The target is the transcriptional regulator Rv3488.

Target sequence: MREFQRAAVRLHILHHAADNEVHGAWLTQELSRHGYRVSPGTLYPTLHRLEADGLLVSEQRVVDGRARRVYRATPAGRAALTEDRRALEELAREVLGGQSHTAGNGT

Starting nanobody, numbered sequentially along its chain: EVQLVESGGGLVQPGGSLTLSCAASGFTISYYESAWYRQAPGKKRELVAGITYNGKPYYMDSVKGRFTISRDNAKNSVYLQMNSLRAEDTAVYYCATEGADPGYSYGPYSDLWGQGTLVTVSS

Here is the predicted structure of the unmutated complex.
């Protein structure tokens, strides 16, 4: 489960950062709403790796008197998201394609 | 158990210097963004200086050139060197790390805070 969770967390980060500026505390809350209980000790290194790989950029800002690091996707990050979404669609089609069938033939 | 403990506050004359320390336990401080804040009596807590996870310092205009933030990863600690102190620097100083509180489950703010150390600049 940890391997799938890592992939899902990466995808969520890129998805949100492609359309918005995001920060770690918001991401922690958002991931929890989707059932991903990601510790700060997992989330922040993931953000740092994505930035080091050129998929995110970040800057420090002051929001309501508090220092916040905000992230957004780079063009490379958007391209990676597109690739990941394509792979996810293909996987979902193969793994989940028969789950809606009813016993005895769906008529 | 995770915590931050500030130390090094005290009474100092205008123009003097102090070094504040922030010791982290239960987590690796270099994974996080760290910052010093201060709160004078009757005022809102304000950001003073910070250090990014990759070690880059930044300062508010009121302290640039007088204060220096640093991090010692071997001691799992962040420091604030305060020079050329002025009466307006009198405050309780707090160390905080963005997102380091593992007990926070909801909301946009999961910072871990120390209990503070008092700095008094007075003749």
């Amino acid at each position: 489960m940890r391997e799938f969770q890592r992939a899902a967390v990466r995808l969520h980060i890129l998805h949100h950062a492609a359309d918005n500026e995001v920060h770690g505390a918001w991401l922690t809350q958002e991931l929890s709403r989707h059932g991903y209980r990601v510790s700060p000790g997992t989330l922040y290194p993931t953000l740092h790796r994505l930035e080091a790989d050129g998929l995110l950029v970040s800057e420090q800002r002051v929001v309501d008197g508090r220092a916040r690091r905000v992230y957004r996707a780079t063009p490379a990050g958007r391209a990676a998201l597109t690739e990941d979404r394509r792979a996810l669609e293909e996987l979902a089609r193969e793994v989940l394609g028969g789950q809606s069938h009813t016993a005895g033939n769906g008529t | 158990e995770v915590q931050l403990v500030e130390s090094g506050g005290g009474l100092v004359q205008p123009g003097g210097s102090l070094t504040l320390s922030c010791a982290a336990s239960g987590f690796t401080i270099s994974y996080y963004e760290s910052a010093w804040y201060r709160q004078a009596p009757g005022k809102k807590r304000e950001l003073v200086a910070g250090i990014t996870y990759n070690g880059k310092p930044y300062y508010m205009d009121s302290v640039k050139g007088r204060f220096t933030i640093s991090r010692d990863n071997a001691k799992n600690s962040v420091y604030l060197q305060m020079n050329s102190l002025r009466a307006e620097d009198t405050a309780v100083y707090y160390c905080a790390t963005e997102g380091a509180d593992p007990g926070y489950s909801y909301g946009p703010y999961s910072d871990l805070w120390g209990q503070g150390t008092l700095v008094t600049v007075s003749s």

Every structure and change in binding here is a computer's prediction for that variant, and none is measured.

If the binder were built with Gly107 to Ser, in CDR3, would it be expected to outdo the starting design?

Result: Probably not; it would fall short. The glycine's backbone hydrogen-bonds to target Gln29, whereas the serine variant cannot be placed reliably on the target. The loop may need glycine's small size or flexibility. The starting design remains the parent, the best design so far and the basis for the next trial.

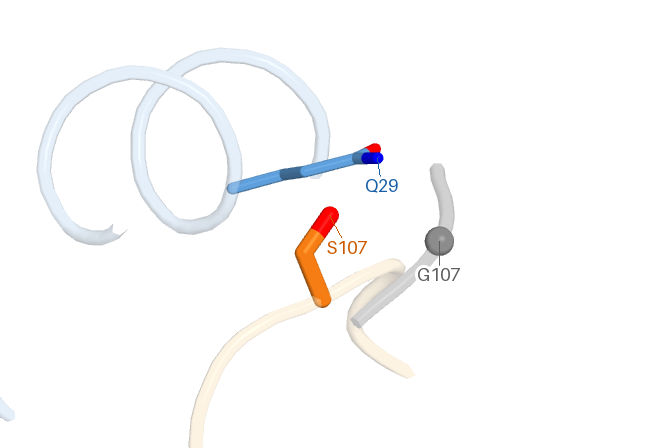
Gly107 to Ser, overlaid on the parent's pose near target Gln29, with the old residue gray, the new orange and the target blue. Throughout, dashed lines are the polar contacts of just the one model drawn; the description keeps to bonds found in a majority of the models.

How do Tyr32 to Leu, in CDR1, and Gly107 to Thr together affect the predicted favourability of binding?

Result: It goes down. The parent's Tyr32 rests against target Pro40 and Tyr44 and hydrogen-bonds to the backbone of Gly41, something a leucine side chain cannot do. No dependable pose emerges, and either substitution could be responsible.

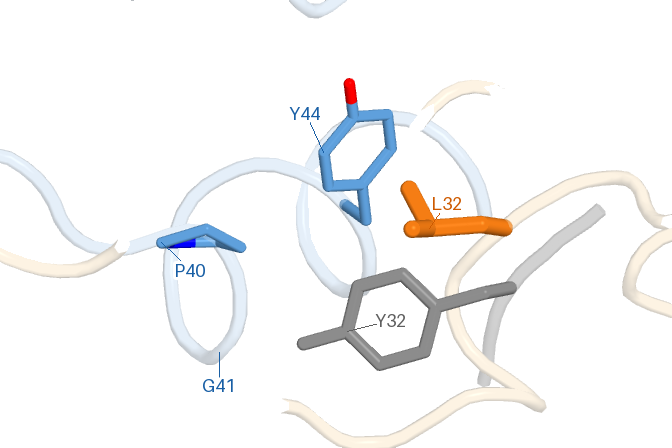
Tyr32 to Leu, with target Pro40, Gly41 and Tyr44.

Should we expect Tyr53 to Thr, in CDR2, to leave binding intact or change it?

Result: The prediction changes greatly for the worse. Binder Tyr53 lies against target His48 and Arg69 and hydrogen-bonds to Glu51. Threonine keeps a hydroxyl but probably lacks the reach and broad surface to do both jobs, and the variant's placement is uncertain.

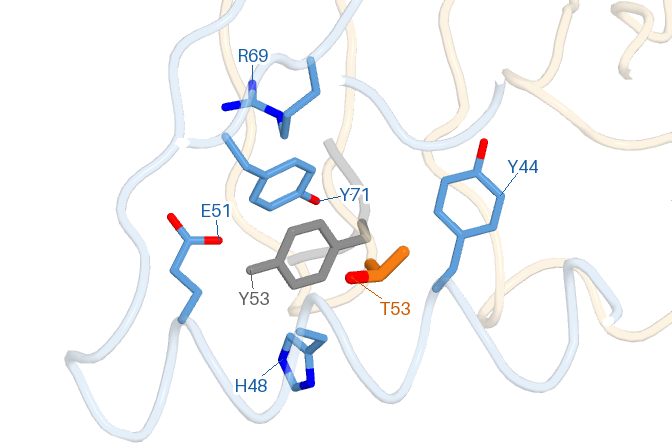
Tyr53 to Thr, with target His48, Glu51 and Arg69.

Does Pro108 to Ile, in CDR3, do anything to predicted binding?

Result: Not really; it is about neutral. Proline only grazes target His23, Ala25, Trp26 and Gln29, and isoleucine makes no lasting contact. Little seems to be lost or gained, and the parent stays.

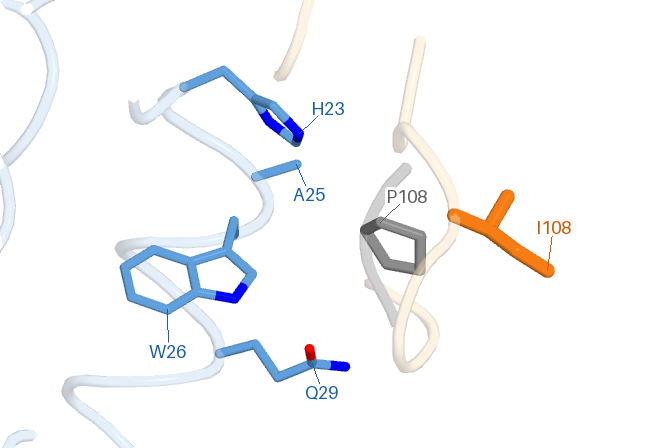
Pro108 to Ile, with target His23, Ala25, Trp26 and Gln29.

Will Tyr53 to Gln with Pro108 to Val let the modelled binder engage more strongly?

Result: No, it is predicted to bind far less strongly, with no clear pose. Glutamine can form hydrogen bonds but has no ring to lay against target His48 and Arg69. The earlier single substitutions suggest that losing Tyr53 is the main cost, though this pair does not isolate it.

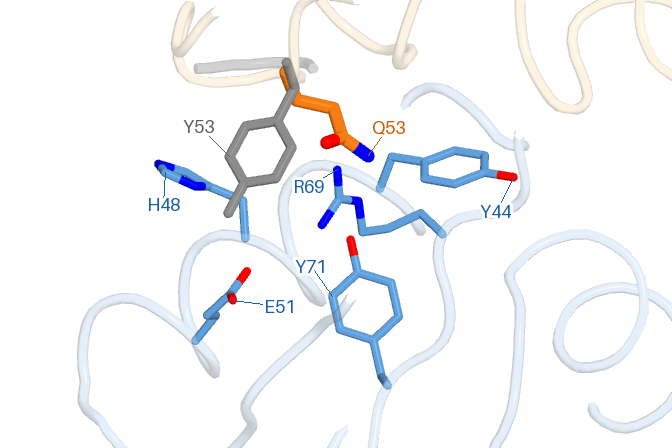
Tyr53 to Gln, with target His48, Glu51 and Arg69.

Would a variant carrying Tyr104 to Ala and Pro108 to Asp, both in CDR3, be expected to beat the parent?

Result: Most likely, yes, and both are carried forward. Neither residue at 104 holds a steady contact, and Asp108 merely brushes target Ala25 and Thr28. Elsewhere, binder Glu98 gains packing and a hydrogen bond with target Tyr44, and binder Tyr106 meets target Arg37, while some packing on target Pro40 and Arg69 is lost. The benefit may come from the loop resettling, and neither substitution can take sole credit.

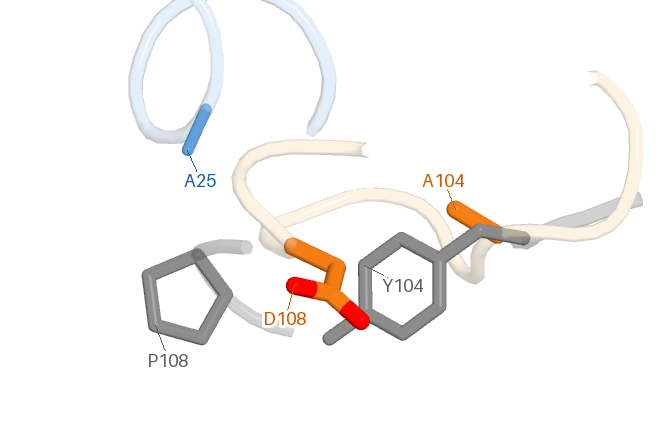
Tyr104 to Ala and Pro108 to Asp, with target Ala25 and the old binder overlaid on the new pose.

What happens to the computed favourability of binding with Glu98 to Leu and Gly99 to Leu, in CDR3?

Result: It drops sharply. Binder Glu98 touches target Tyr44 and Arg68 and hydrogen-bonds to Tyr44 and the backbone of Arg69, while binder Gly99 skims target Pro40, Gly41 and Tyr44. The leucines remove a charge and add bulk, either of which could explain why no reliable pose is found.

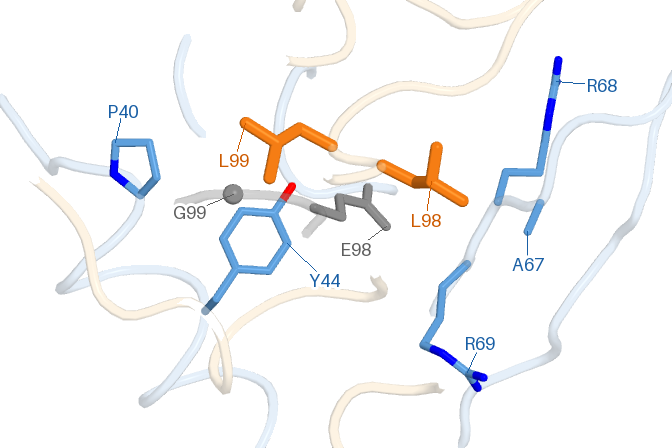
Glu98 to Leu and Gly99 to Leu, with target Pro40, Tyr44, Arg68 and Arg69.

Should Glu33 to Asp, in CDR1, leave predicted binding as it is or change it?

Result: It changes it for the better, giving a new parent. The acid, now one carbon shorter, keeps its salt bridge to target Arg69 and also packs against it, as does binder Thr52. Binder Tyr32 regains contact with target Pro40 and its bond to the Gly41 backbone, although hydrogen bonds to target Tyr44 and Thr28 go. A shorter side chain plausibly allows a closer fit.

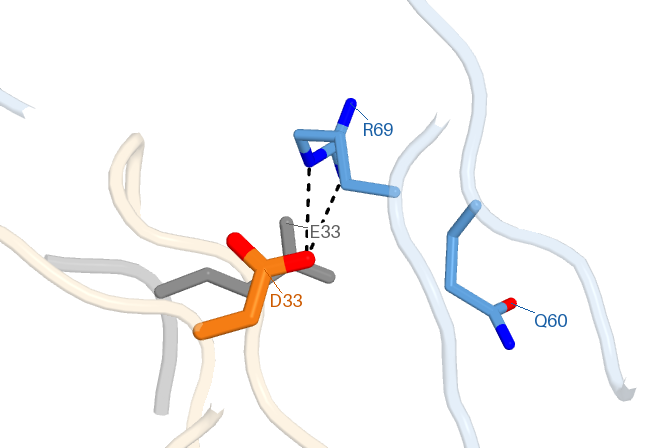
Glu33 to Asp, with target Gln60 and Arg69.

Does Gly99 to Tyr make any difference to modelled binding?

Result: Yes, it weakens it. Glycine lightly touches target Pro40 and Tyr44, and the much larger tyrosine only grazes Pro40. New contacts appear elsewhere, but binder Tyr32 loses its hydrogen bond to the backbone of target Gly41, suggesting that bulk here disturbs CDR1.

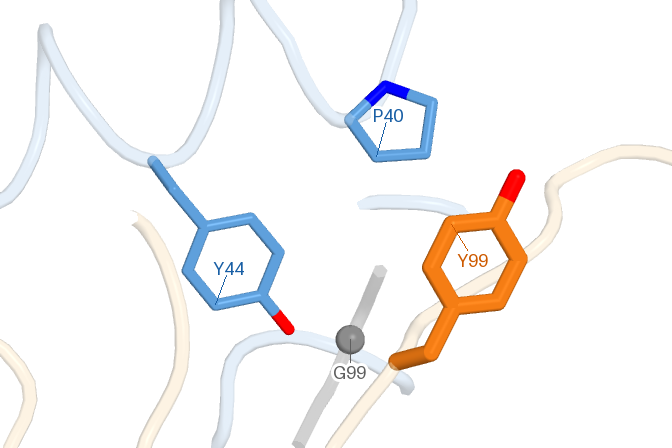
Gly99 to Tyr, with target Pro40 and Tyr44.

Will Tyr109 to Gly, in CDR3, give the binder a stronger predicted hold?

Result: Yes, and the variant becomes the parent. Tyr109 lay against target Arg68 in the starting design but has no steady contact by now, and glycine just brushes target Arg66. The gains come elsewhere, as binder Leu47, Pro102 and Tyr106 settle against target Val62, Pro40 and Trp26, respectively. Removing an idle ring may free the loop to fit better.

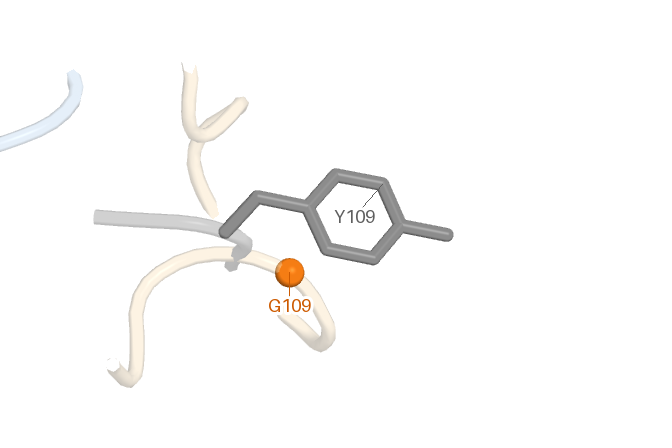
Tyr109 to Gly, with no target residue near enough to draw.

If we built Asp111 to Gln, in CDR3, would we expect it to bind better than the parent?

Result: Probably not; it would fall far short. Asp111 forms salt bridges with target Arg66 and Arg68, whereas neutral glutamine only skims Arg66 and Ala67. Binder Glu98 also loses its packing on target Arg68. This arginine pair appears to need a negative charge.

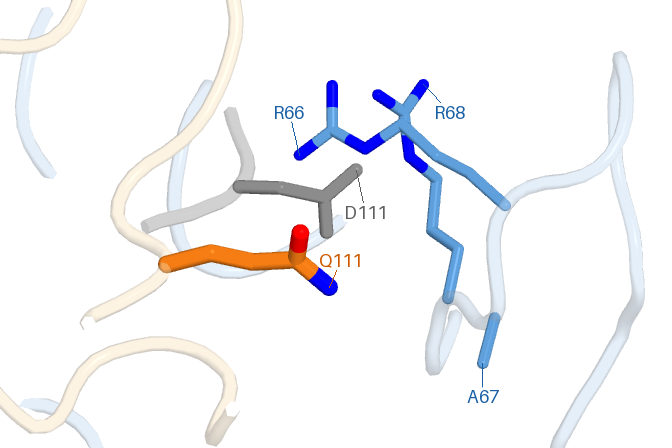
Asp111 to Gln, with target Arg66, Ala67 and Arg68.

How does the predicted favourability of binding respond to Tyr31 to Ala, in CDR1, with Thr52 to Asp, in CDR2?

Result: It falls steeply. Asp52 turns a glancing contact with target Arg69 into a salt bridge, but Ala31 gives up the tyrosine's packing on target Gly41 and Pro45. The binder shifts, and its Tyr32 loses hydrogen bonds to the target backbone. Whichever substitution is responsible, an added salt bridge does not guarantee a gain.

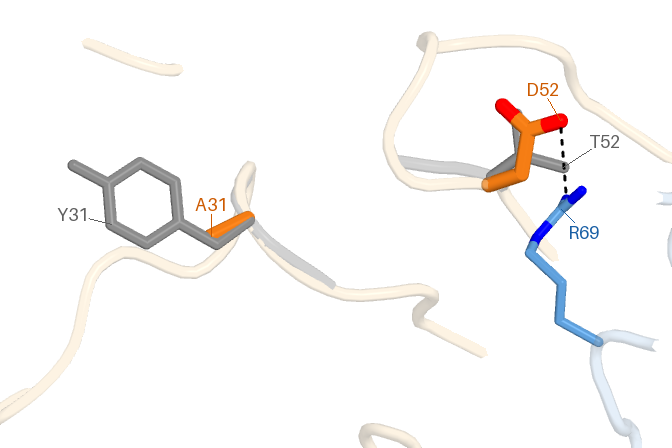
Tyr31 to Ala and Thr52 to Asp, with target Arg69 and the old binder overlaid on the new pose.

Should we expect Asp33 to Ile to preserve binding or alter it?

Result: It alters the prediction, much for the worse. Isoleucine is branched and hydrophobic, so it cannot replace the salt bridge to target Arg69. That is a likely cause, though the pose is too uncertain to inspect.

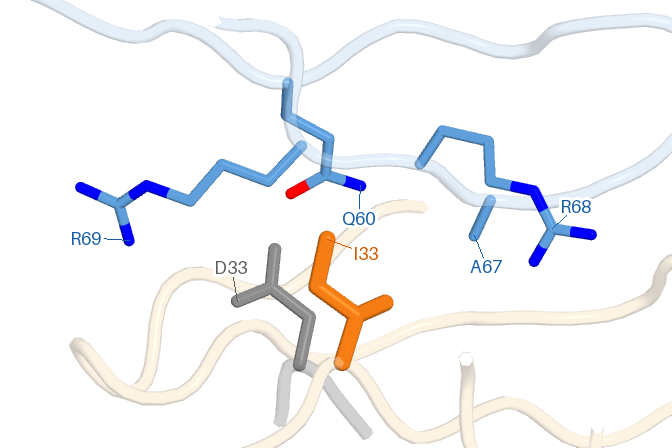
Asp33 to Ile, with target Gln60, Ala67, Arg68 and Arg69.

Does Asp33 to Gln have any effect on computed binding?

Result: Yes, it weakens it greatly. The salt bridge gives way to faint contacts with target Gln60, Ala67, Arg68 and Arg69, and binder Tyr53 no longer rests on Arg69. Polarity without charge seems insufficient here.

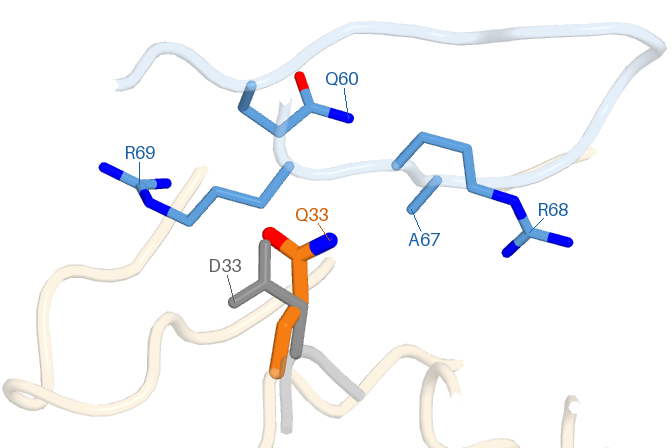
Asp33 to Gln, with target Gln60, Ala67, Arg68 and Arg69.

Will Gly107 to Asn let the modelled binder engage the target more strongly?

Result: No, far less strongly by prediction. In this parent the glycine grazes target Arg66 and Arg68, while asparagine sits against Thr28 instead. Binder Tyr106 leaves target Trp26, and the backbone of binder Asp108 loses its hydrogen bond to target Arg66. As with serine, a side chain here may upset the loop's shape.

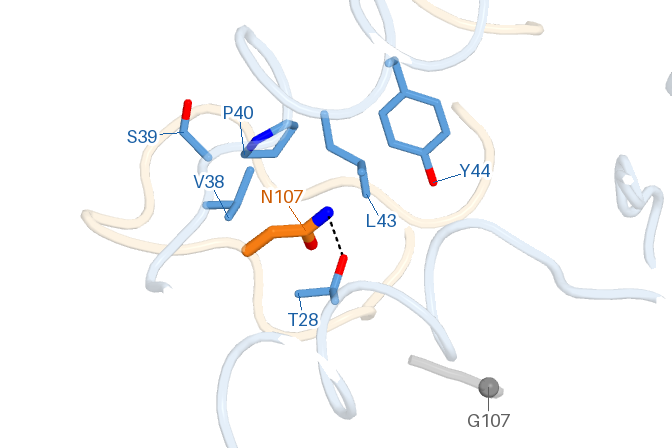
Gly107 to Asn, with target Thr28, Pro40 and Tyr44 and the old binder overlaid on the new pose.

Would an Asp33 to Gly variant be expected to outperform the parent?

Result: Probably not; it would trail far behind. Both the packing and the salt bridge with target Arg69 vanish. The binder moves, and CDR3 loses contacts with target Trp26, Gln29 and Pro40, so the aspartate may help position the whole interface.

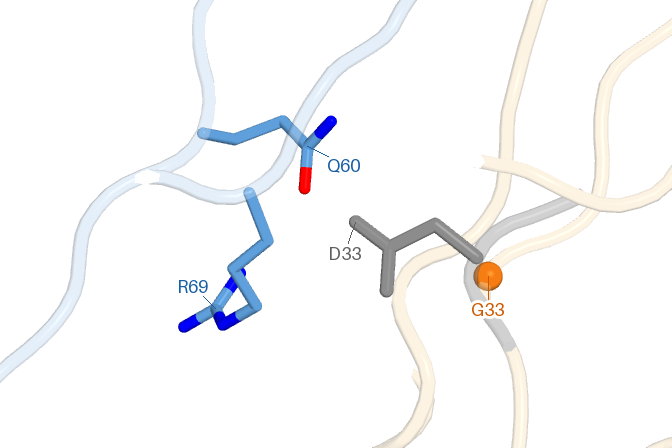
Asp33 to Gly, with target Gln60 and Arg69.

How is the predicted favourability of binding affected by Tyr58 to Ala, in CDR2?

Result: It goes down. The tyrosine lies against target Gln60, whereas alanine has no steady partner, and binder Leu47 loses contact with target Val62. A new hydrogen bond from binder Asp33 to target Gln60 apparently cannot make up for the ring.

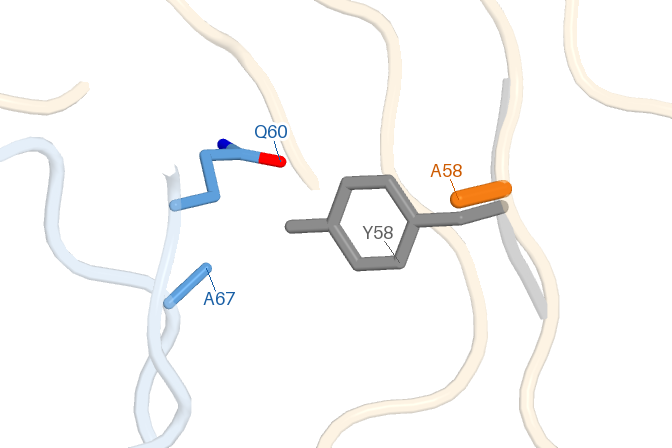
Tyr58 to Ala, with target Gln60 and Ala67.

Should Asp111 to Gly leave modelled binding intact or change it?

Result: It changes it greatly for the worse. A backbone hydrogen bond to target Arg66 replaces the salt bridges to Arg66 and Arg68. The binder repositions, and its Tyr32 loses its bonds to target Pro40 and Gly41. As with glutamine, the missing charge is the likely cause.

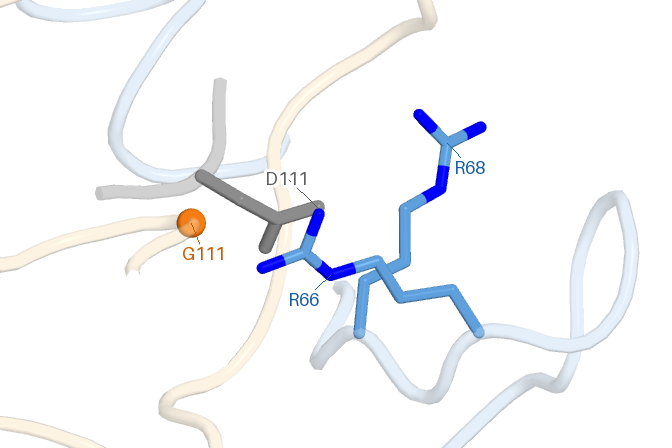
Asp111 to Gly, with target Arg66 and Arg68.

Does Glu98 to Asn do anything to predicted binding?

Result: Yes, it weakens it severely. Glutamate lies along target Arg68 and hydrogen-bonds to the backbone of Arg69, while the shorter, neutral asparagine rests on Ala67 instead. Binder Tyr32 also loses its bonds to the target backbone. Reach, charge or both probably matter.

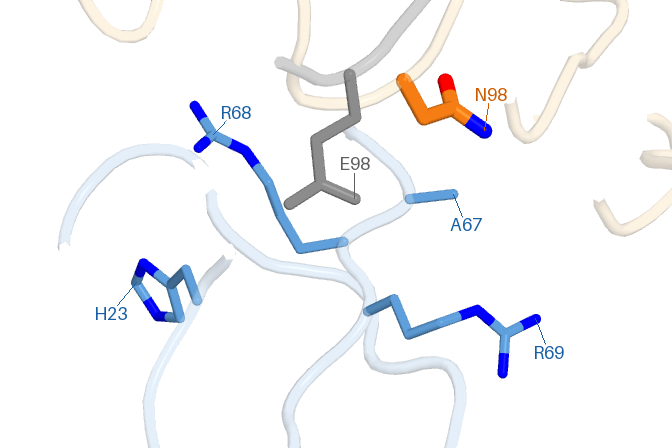
Glu98 to Asn, with target His23, Ala67, Arg68 and Arg69.

The best design overall carries Glu33 to Asp, Tyr104 to Ala, Pro108 to Asp and Tyr109 to Gly. It is predicted to bind far better than the starting nanobody, through a confidently modelled interface.

Final sequence: EVQLVESGGGLVQPGGSLTLSCAASGFTISYYDSAWYRQAPGKKRELVAGITYNGKPYYMDSVKGRFTISRDNAKNSVYLQMNSLRAEDTAVYYCATEGADPGASYGDGSDLWGQGTLVTVSS

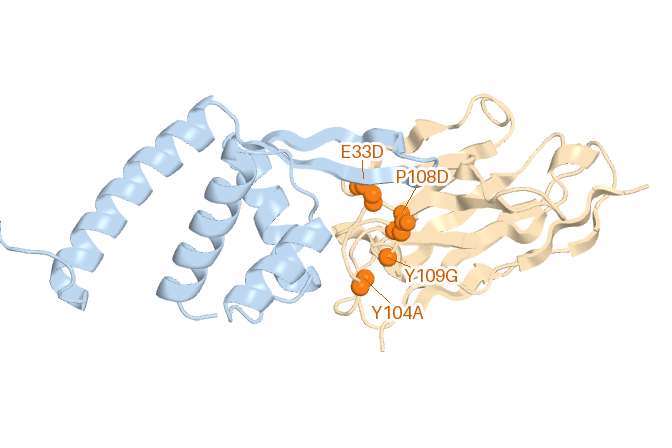
The final complex, with the target pale blue, the binder pale orange and the substituted side chains as orange spheres.

What, then, does this target want from a binder? The predictions favour well-placed acids facing its arginines: binder Asp33 at target Arg69, Glu98 along target Arg68, and Asp111 at target Arg66 and Arg68. At position 33, aspartate does better than glutamate.

They also favour aromatic rings around those charges, with binder Tyr53 at target His48, Glu51 and Arg69, and binder Tyr58 at target Gln60. Binder Tyr31 and Tyr32 cover the target helix from Pro40 to Pro45, though neither is tested alone. The binder's framework residues Tyr37, Leu47 and Trp113 add contacts around target Arg66 and Ala67 but are never varied.

In CDR3, the predictions favour glycine at 99, 107 and 109, probably because it lets neighbouring residues settle onto the target. They argue against adding bulk there, neutralising the three key acids, or trimming the tyrosines that rest on the target, even when new contacts appear in exchange.